# Fitting a helical minibinder to a carbamoyl phosphate synthase domain

A surface that mixes small nonpolar side chains, exposed backbone and charged groups asks a binder to exclude water in some places while satisfying polar atoms close by. Such is this site, formed by helices and loops in the MGS-like domain of the carbamoyl phosphate synthase large chain from Rubrobacter xylanophilus.

Target sequence: QRLPESGRVYVSVADRDKRAAVLIARGFADLGFEVLASEGTAGVLRNNGLPAAVVPKIGEGGEDVLGLIERGGVDLIVNTPWGRGSRTDGYLIRRKALMHRVPCITTLAGAAAALQGIEARIRGETRRVHSLQDLYAART

Starting binder, 65 residues: SIEEEIREIVQTIAEDLRFLEAQVQAALESGGRERRRYVFFADVALNDLDIHFGWLREALEEYAQ

Co-folded model of the target and the binder:
């Protein structure tokens, strides 16, 4: 399954990950993603000058991240678990994302890798647009 | 299941290692702000590995019981 190159990214990370998440989320914002986040994560992002829309935690009323996934309102999820075997919000988010084919990344290294992969694809896709047209002409 | 969890943690470690290697390689080949970015991402991978090594140890101890 291919990572999205634009859209909305939901970021909700464990406290230990929040500082590193700022630079990664800024990378997504620089690519044109709208950043959505849980309240705690959004606070850290905003304190570092990155706009982030707050999405309620599951069960707090209003549209939470599960509702967003269901209606196609999020294109990429970065959600790092607090501890091993966390079975609550993280499991629910991962399961719902899988059902709706939304990529769900559970480590900051994975999120950084995804960021770099999307960056590389955008650069390669730009260079390759002309070349792909030539390739299809040759194969037809 | 605990077996599936162990397999997932091991796979995550492997992915973290591959990413770490790529960031270190890129850092060695670059300079300035670009190098600092690669070192930052290498550090992110190192922190992930520390966490996941701990989780694997816990999961293996649970499985051995």
């Amino acid at each position: 399954q291919r990572l999205p190159e634009s859209g909305r990214v939901y970021v909700s990370v464990a406290d230990r990950d929040k500082r590193a998440a700022v630079l990664i989320a800024r990378g997504f914002a620089d690519l044109g993603f709208e950043v959505l986040a849980s309240e705690g994560t959004a606070g850290v992002l905003r304190n570092n000058g990155l706009p982030a829309a707050v999405v309620p935690k599951i069960g707090e009323g209003g549209e939470d991240v599960l509702g967003l996934i269901e209606r196609g309102g999020v294109d990429l999820i970065v959600n790092t678990p607090w501890g091993r075997g966390s079975r609550t919000d993280g499991y629910l988010i991962r399961r719902k994302a899988l059902m709706h084919r939304v990529p769900c990344i559970t480590t900051l290294a994975g999120a950084a890798a995804a960021l770099q992969g999307i960056e590389a694809r955008i650069r390669g896709e730009t260079r390759r647009v002309h070349s792909l047209q030539d390739l299809y002409a040759a194969r037809t | 299941s605990i077996e599936e969890e162990i397999r997932e943690i091991v796979q995550t470690i492997a992915e973290d290692l591959r990413f770490l290697e790529a960031q270190v390689q890129a850092a060695l080949e670059s300079g300035g702000r670009e190098r600092r970015r690669y070192v930052f991402f290498a550090d992110v991978a190192l922190n992930d590995l520390d966490i996941h090594f701990g989780w694997l140890r816990e999961a293996l101890e649970e499985y051995a019981q």

Every structure and outcome here is computed, and none is measured. Each candidate is made by changing the binder that is the best design so far, and is judged against it.

Candidate 1. Valine in place of Glu5, with alanine in place of Val44, is a large predicted loss. Glu5 forms a salt bridge with target Arg84, while Val44 rests against target Leu108 and Ala109. The changes remove a charge and shrink a nonpolar side chain, but no reliable pose emerges, and neither can be blamed alone.

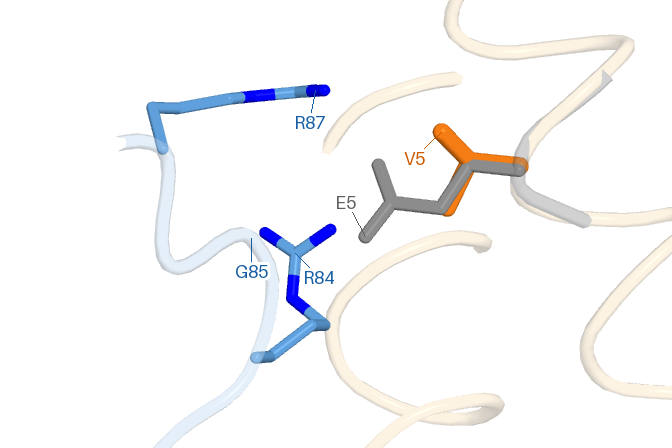
Valine (orange) in place of binder Glu5 (gray), overlaid on the earlier pose beside target Arg84, Gly85 and Arg87 (blue). Each close-up shows one of several predicted models, with close polar atoms joined by dashes; the discussion ignores those that don't recur across predictions.

Candidate 2. Lysine in place of Arg37 is strongly disfavored by the calculation. This arginine on the binder's second helix pairs with target Glu119, whereas lysine finds no steady partner. Both are positive, so arginine's longer reach or forked guanidinium group probably matters.

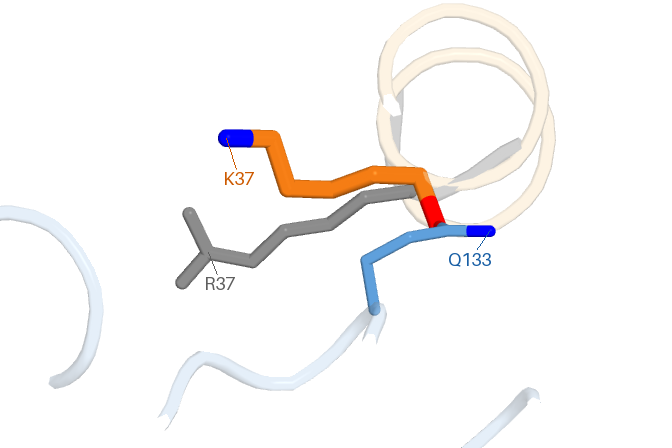
Lysine in place of Arg37 near target Gln133, with the old binder overlaid on the new pose.

Candidate 3. Alanine in place of Val44 and glutamine in place of Asp48 are predicted to destabilize the complex greatly. Beside Val44's nonpolar contacts, Asp48 hydrogen-bonds to the backbone of target Ala109, despite lying near the target's negative Asp17. Glutamine would remove that repulsion, yet the doubly changed binder cannot be placed with confidence.

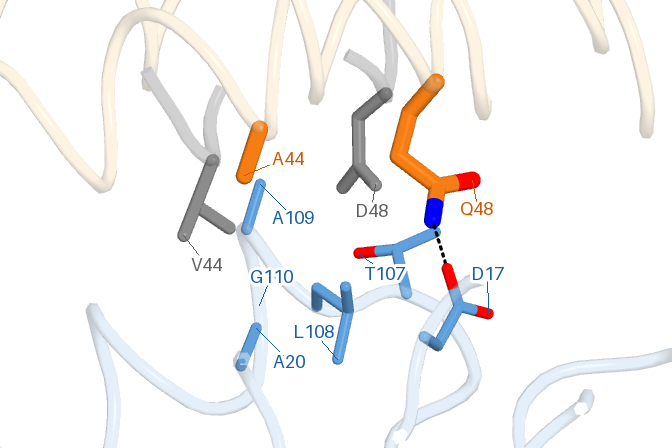
Glutamine in place of Asp48 and alanine in place of Val44, with target Asp17, Leu108 and Ala109.

Candidate 4. With isoleucine in place of Arg37 and alanine in place of Glu62, the binder underperforms badly in silico. The original residues form salt bridges at opposite ends of the second helix, to target Glu119 and Arg84 respectively. Neither replacement can pair with a charge, and the binding arrangement becomes uncertain.

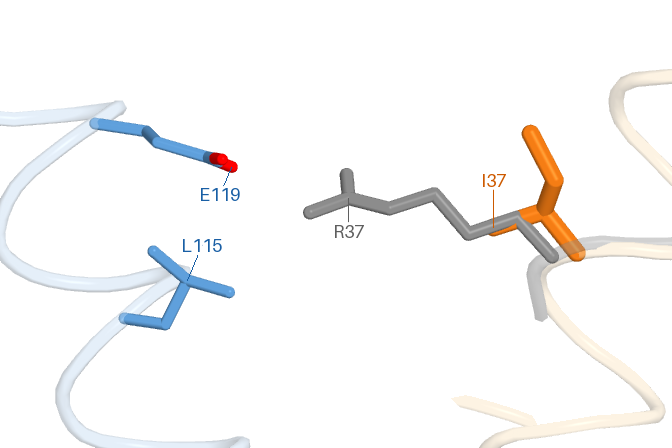
Isoleucine in place of Arg37, overlaid on the earlier pose near target Leu115 and Glu119.

Candidate 5. Methionine in place of Phe41 plus lysine in place of Glu58 brings a large predicted loss. Phe41 covers target Ala112 and Gln116, and Glu58 pairs with target Arg84. Losing the ring or putting a positive charge beside arginine could each hurt, but there is no dependable pose to inspect.

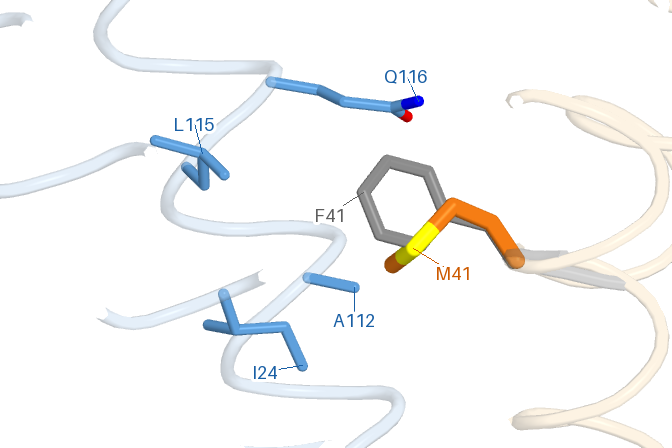
Methionine in place of Phe41, overlaid on the earlier pose by target Ile24, Ala112, Leu115 and Gln116.

Candidate 6. Histidine in place of Phe19 and phenylalanine in place of Trp55 are heavily disfavored by the calculation. Phe19 lies over target Ala109, Ala112, Ala113 and Gln116, while Trp55 spans the target loop at Pro81, Gly83 and Arg84. Both rings shrink and no convincing complex forms, so their effects cannot be separated.

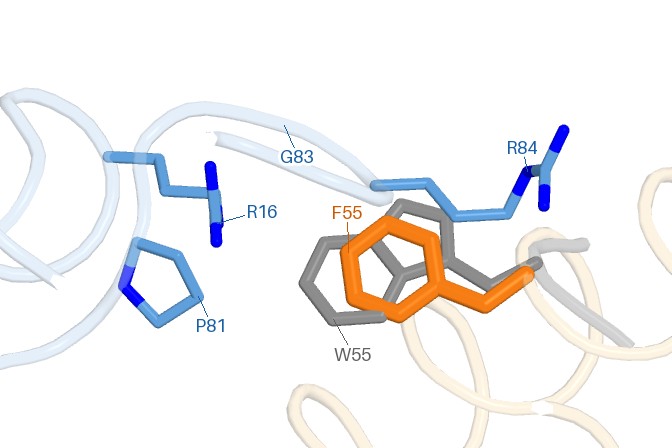
Phenylalanine in place of Trp55, overlaid on the earlier pose by target Arg16, Pro81, Gly83 and Arg84.

Candidate 7. Phenylalanine in place of Gln23 is predicted to stabilize the complex and is carried forward. This first-helix position trades a hydrogen bond to target Gln116 for packing against target Ala112, Ala113 and Leu132. Alanine's small side chain probably lets the ring lie close and bury nonpolar surface. Binder Tyr38 now leans on target Gln116.

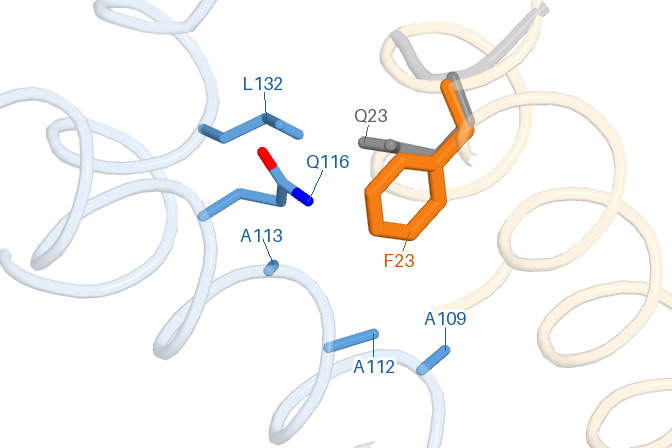
Phenylalanine in place of Gln23 near target Ala112, Ala113, Gln116 and Leu132, with the old binder overlaid on the new pose.

Candidate 8. Isoleucine in place of Asp48 is a large predicted loss. In the best design so far, Asp48 hydrogen-bonds to the backbone of target Leu108 and Ala109, where a helix begins. Carboxylates suit the free amide groups at such sites. Isoleucine cannot satisfy them, which may explain why no reliable pose is found.

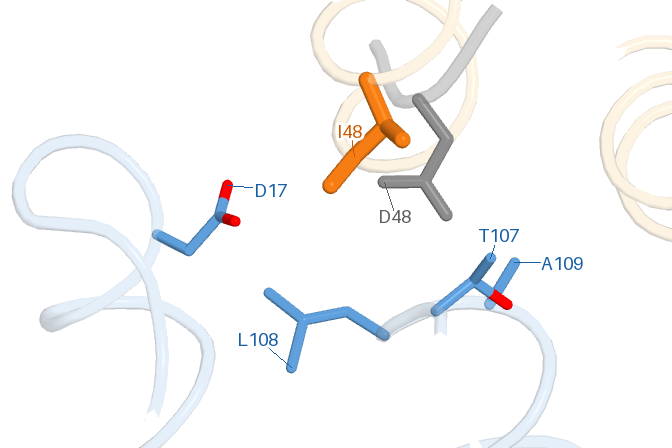
Isoleucine in place of Asp48, with target Asp17, Thr107, Leu108 and Ala109.

Candidate 9. Glutamine in place of Glu15 and tyrosine in place of Phe19 leave the prediction essentially unchanged, and neither is kept. Gln15 stays against target Arg139 and adds a hydrogen bond to the backbone of target Leu135. Tyr19 covers target Ala109, Gly110 and Ala113 much as phenylalanine does. An added hydrogen bond need not bring a gain.

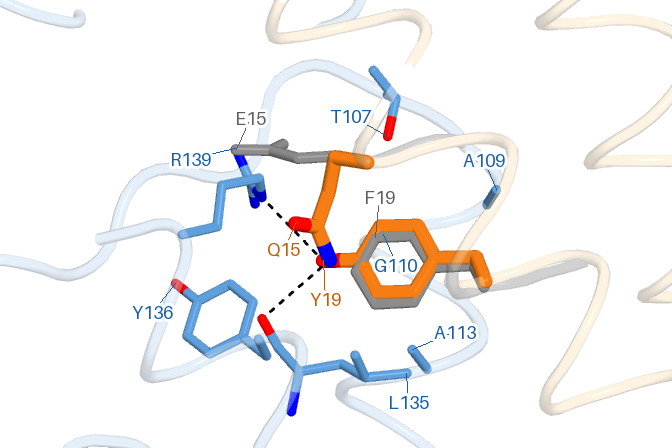
Tyrosine in place of Phe19 and glutamine in place of Glu15, with target Ala109, Ala113, Leu135 and Arg139.

Candidate 10. Leucine in place of Glu29 and alanine in place of Glu34 are about neutral in silico and are not adopted. Position 29 only grazes target Arg128 either way, while Ala34 gives up a salt bridge to it. That pairing appears dispensable, at least in this combination.

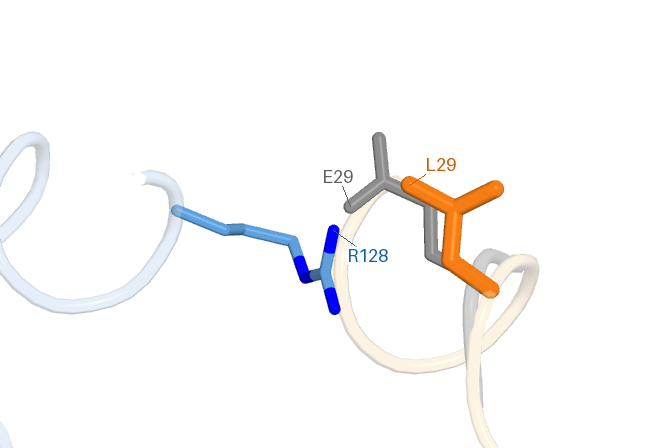
Leucine in place of Glu29, with target Arg128.

Candidate 11. Asparagine in place of Phe23, together with leucine in place of Phe41, is predicted to destabilize the complex severely. Both original rings press on target Ala112, one from each binder helix. Smaller replacements plausibly leave that patch poorly covered, though the new pose is too uncertain to tell.

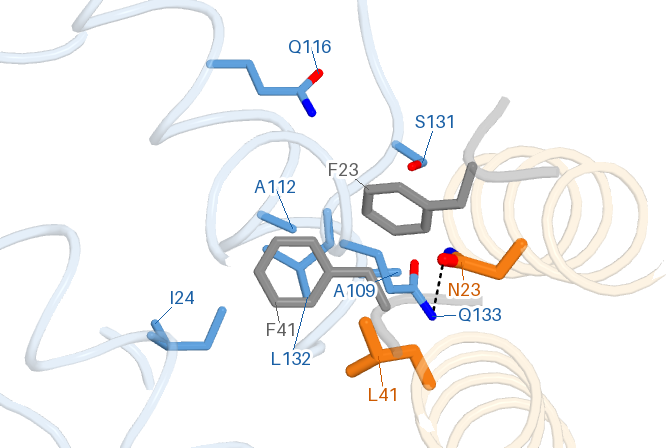
Asparagine in place of Phe23 and leucine in place of Phe41, with target Ala109, Ala112, Gln116 and Leu132.

Candidate 12. Tryptophan in place of Phe23 underperforms sharply in silico. It keeps the contacts with target Ala112, Ala113 and Leu132 and reaches target Gln116, against which binder Tyr38 no longer packs. The larger ring may crowd its neighbors, but the contacts hardly explain so large a loss.

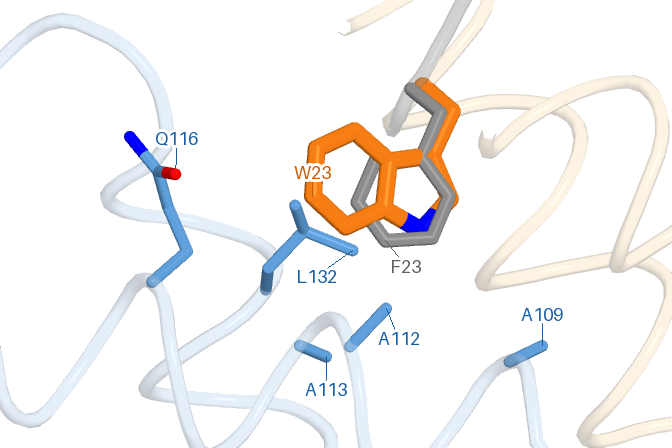
Tryptophan in place of Phe23, with target Ala112, Ala113, Gln116 and Leu132.

Candidate 13. Arginine in place of His52 gives a predicted gain and joins Phe23 in the best design so far. Histidine sits against target Thr107, whereas arginine only brushes target Pro81, Thr106 and Thr107. Elsewhere, binder Phe19 picks up target Leu132. These contacts offer no clear reason for the improvement.

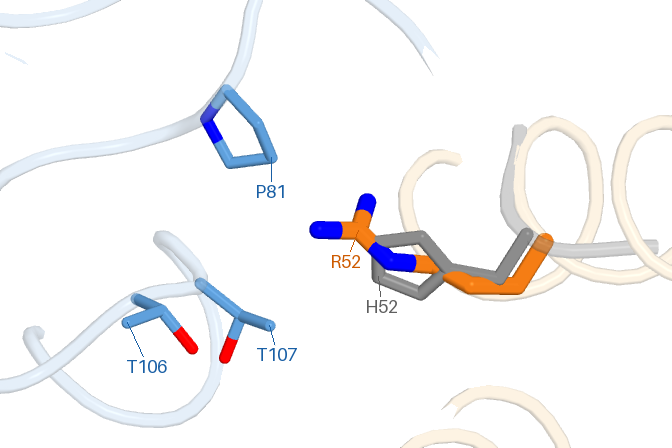
Arginine in place of His52, with target Pro81, Thr106 and Thr107.

Candidate 14. Tryptophan in place of Phe19 and asparagine in place of Asp48 are strongly disfavored by the calculation. Trp19 still covers target Ala109, Gly110 and Ala113, but Asn48 loses the backbone hydrogen bonds to target Leu108 and Ala109. This fits a need for aspartate, although the bulkier ring may also contribute.

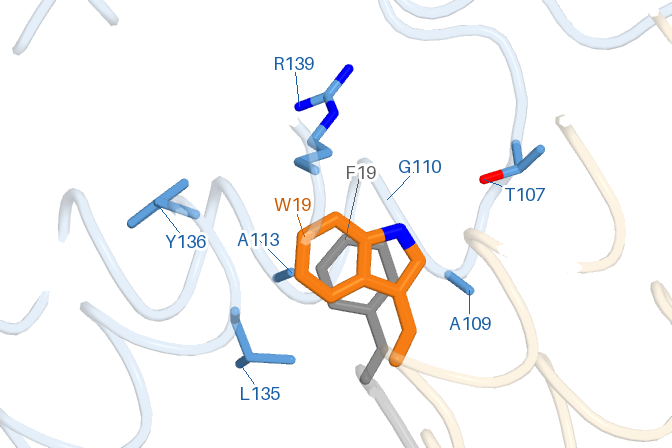
Tryptophan in place of Phe19, with target Ala109, Gly110, Ala113, Leu135 and Arg139.

Candidate 15. Glutamate in place of Phe40 is a predicted loss. The ring rests on target Ala20 and Leu23, whereas glutamate scarcely reaches that leucine. A charged group is probably a poor match for this nonpolar patch, even with binder Phe41 now touching it.

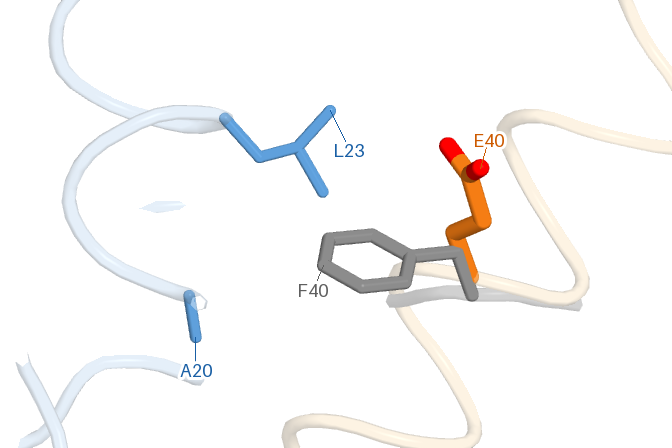
Glutamate in place of Phe40, with target Ala20 and Leu23.

Candidate 16. With histidine in place of Phe19 and glutamine in place of Tyr38, the binder outperforms the best design so far in silico, and both changes stay. His19 keeps target Ala109, Gly110 and Ala113 but releases target Leu132 and Tyr136. Gln38 preserves a hydrogen bond to target Gln116, and binder Asp16 gains contact with target Thr107. The smaller side chains may seat the binder better, but neither earns the credit alone.

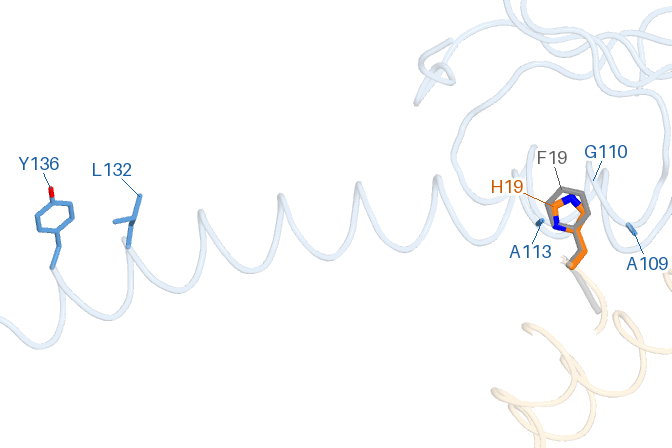
Histidine in place of Phe19, with target Ala109, Gly110, Ala113, Leu132 and Tyr136.

Candidate 17. Arginine in place of Phe23 is predicted to destabilize the complex greatly. Packing on target Ala109, Ala112 and Ala113 gives way to a hydrogen bond with target Gln116, which loses its contacts with binder Gln38 and Phe41. A polar bond seems a poor exchange for covering the alanines.

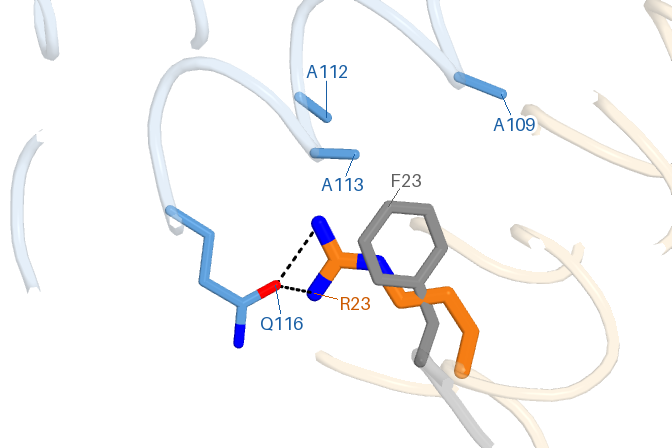
Arginine in place of Phe23, with target Ala109, Ala112, Ala113 and Gln116.

Candidate 18. Tryptophan in place of Arg52 makes little predicted difference, so arginine stays. In the best design so far, Arg52 hydrogen-bonds to the backbone of target Thr106. Tryptophan instead lies against target Pro81 and Thr107, suggesting that packing can substitute for that bond.

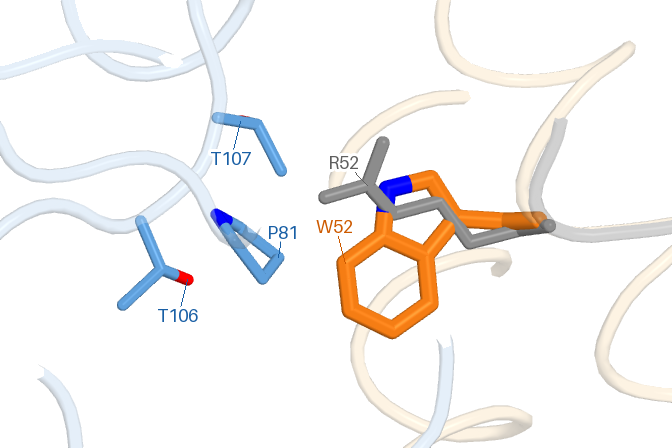
Tryptophan in place of Arg52, with target Pro81, Thr106 and Thr107.

The best design overall is candidate 16, which differs from the start by His19, Phe23, Gln38 and Arg52. It shows a large predicted gain over the starting binder, and its interface is modelled with confidence.

Final sequence: SIEEEIREIVQTIAEDLRHLEAFVQAALESGGRERRRQVFFADVALNDLDIRFGWLREALEEYAQ

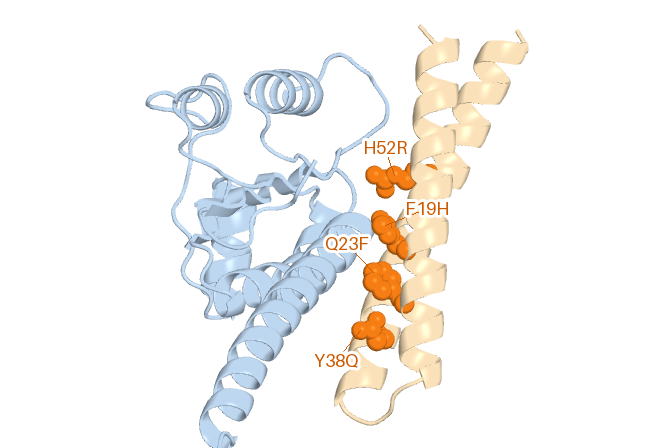
The final complex, with the target pale blue, the binder pale orange and side chains that differ from the start as orange spheres.

The predictions favor a binder that covers the target's alanine-rich helix with rings of moderate size. Phenylalanine is preferred at binder position 23, over glutamine, tryptophan and arginine. Binder His19, Phe41 and Val44 extend that coverage, Gln38 bonds to target Gln116, and Trp55 lies on the neighboring target loop, though none of these five is tested alone. Binder position 40 favors its nonpolar ring over glutamate against target Ala20 and Leu23.

Around this core, the calculations favor specific polar partners: binder Asp48 for the backbone where the target helix begins, and binder Arg37 for target Glu119. Position 52 accepts arginine or tryptophan. The binder's glutamates at 5, 58 and 62 complement target Arg84, although the evidence for them comes only from paired changes. The clearest things to avoid are extra bulk or charge at 23, a nonpolar side chain at 48, and even the seemingly conservative lysine at 37.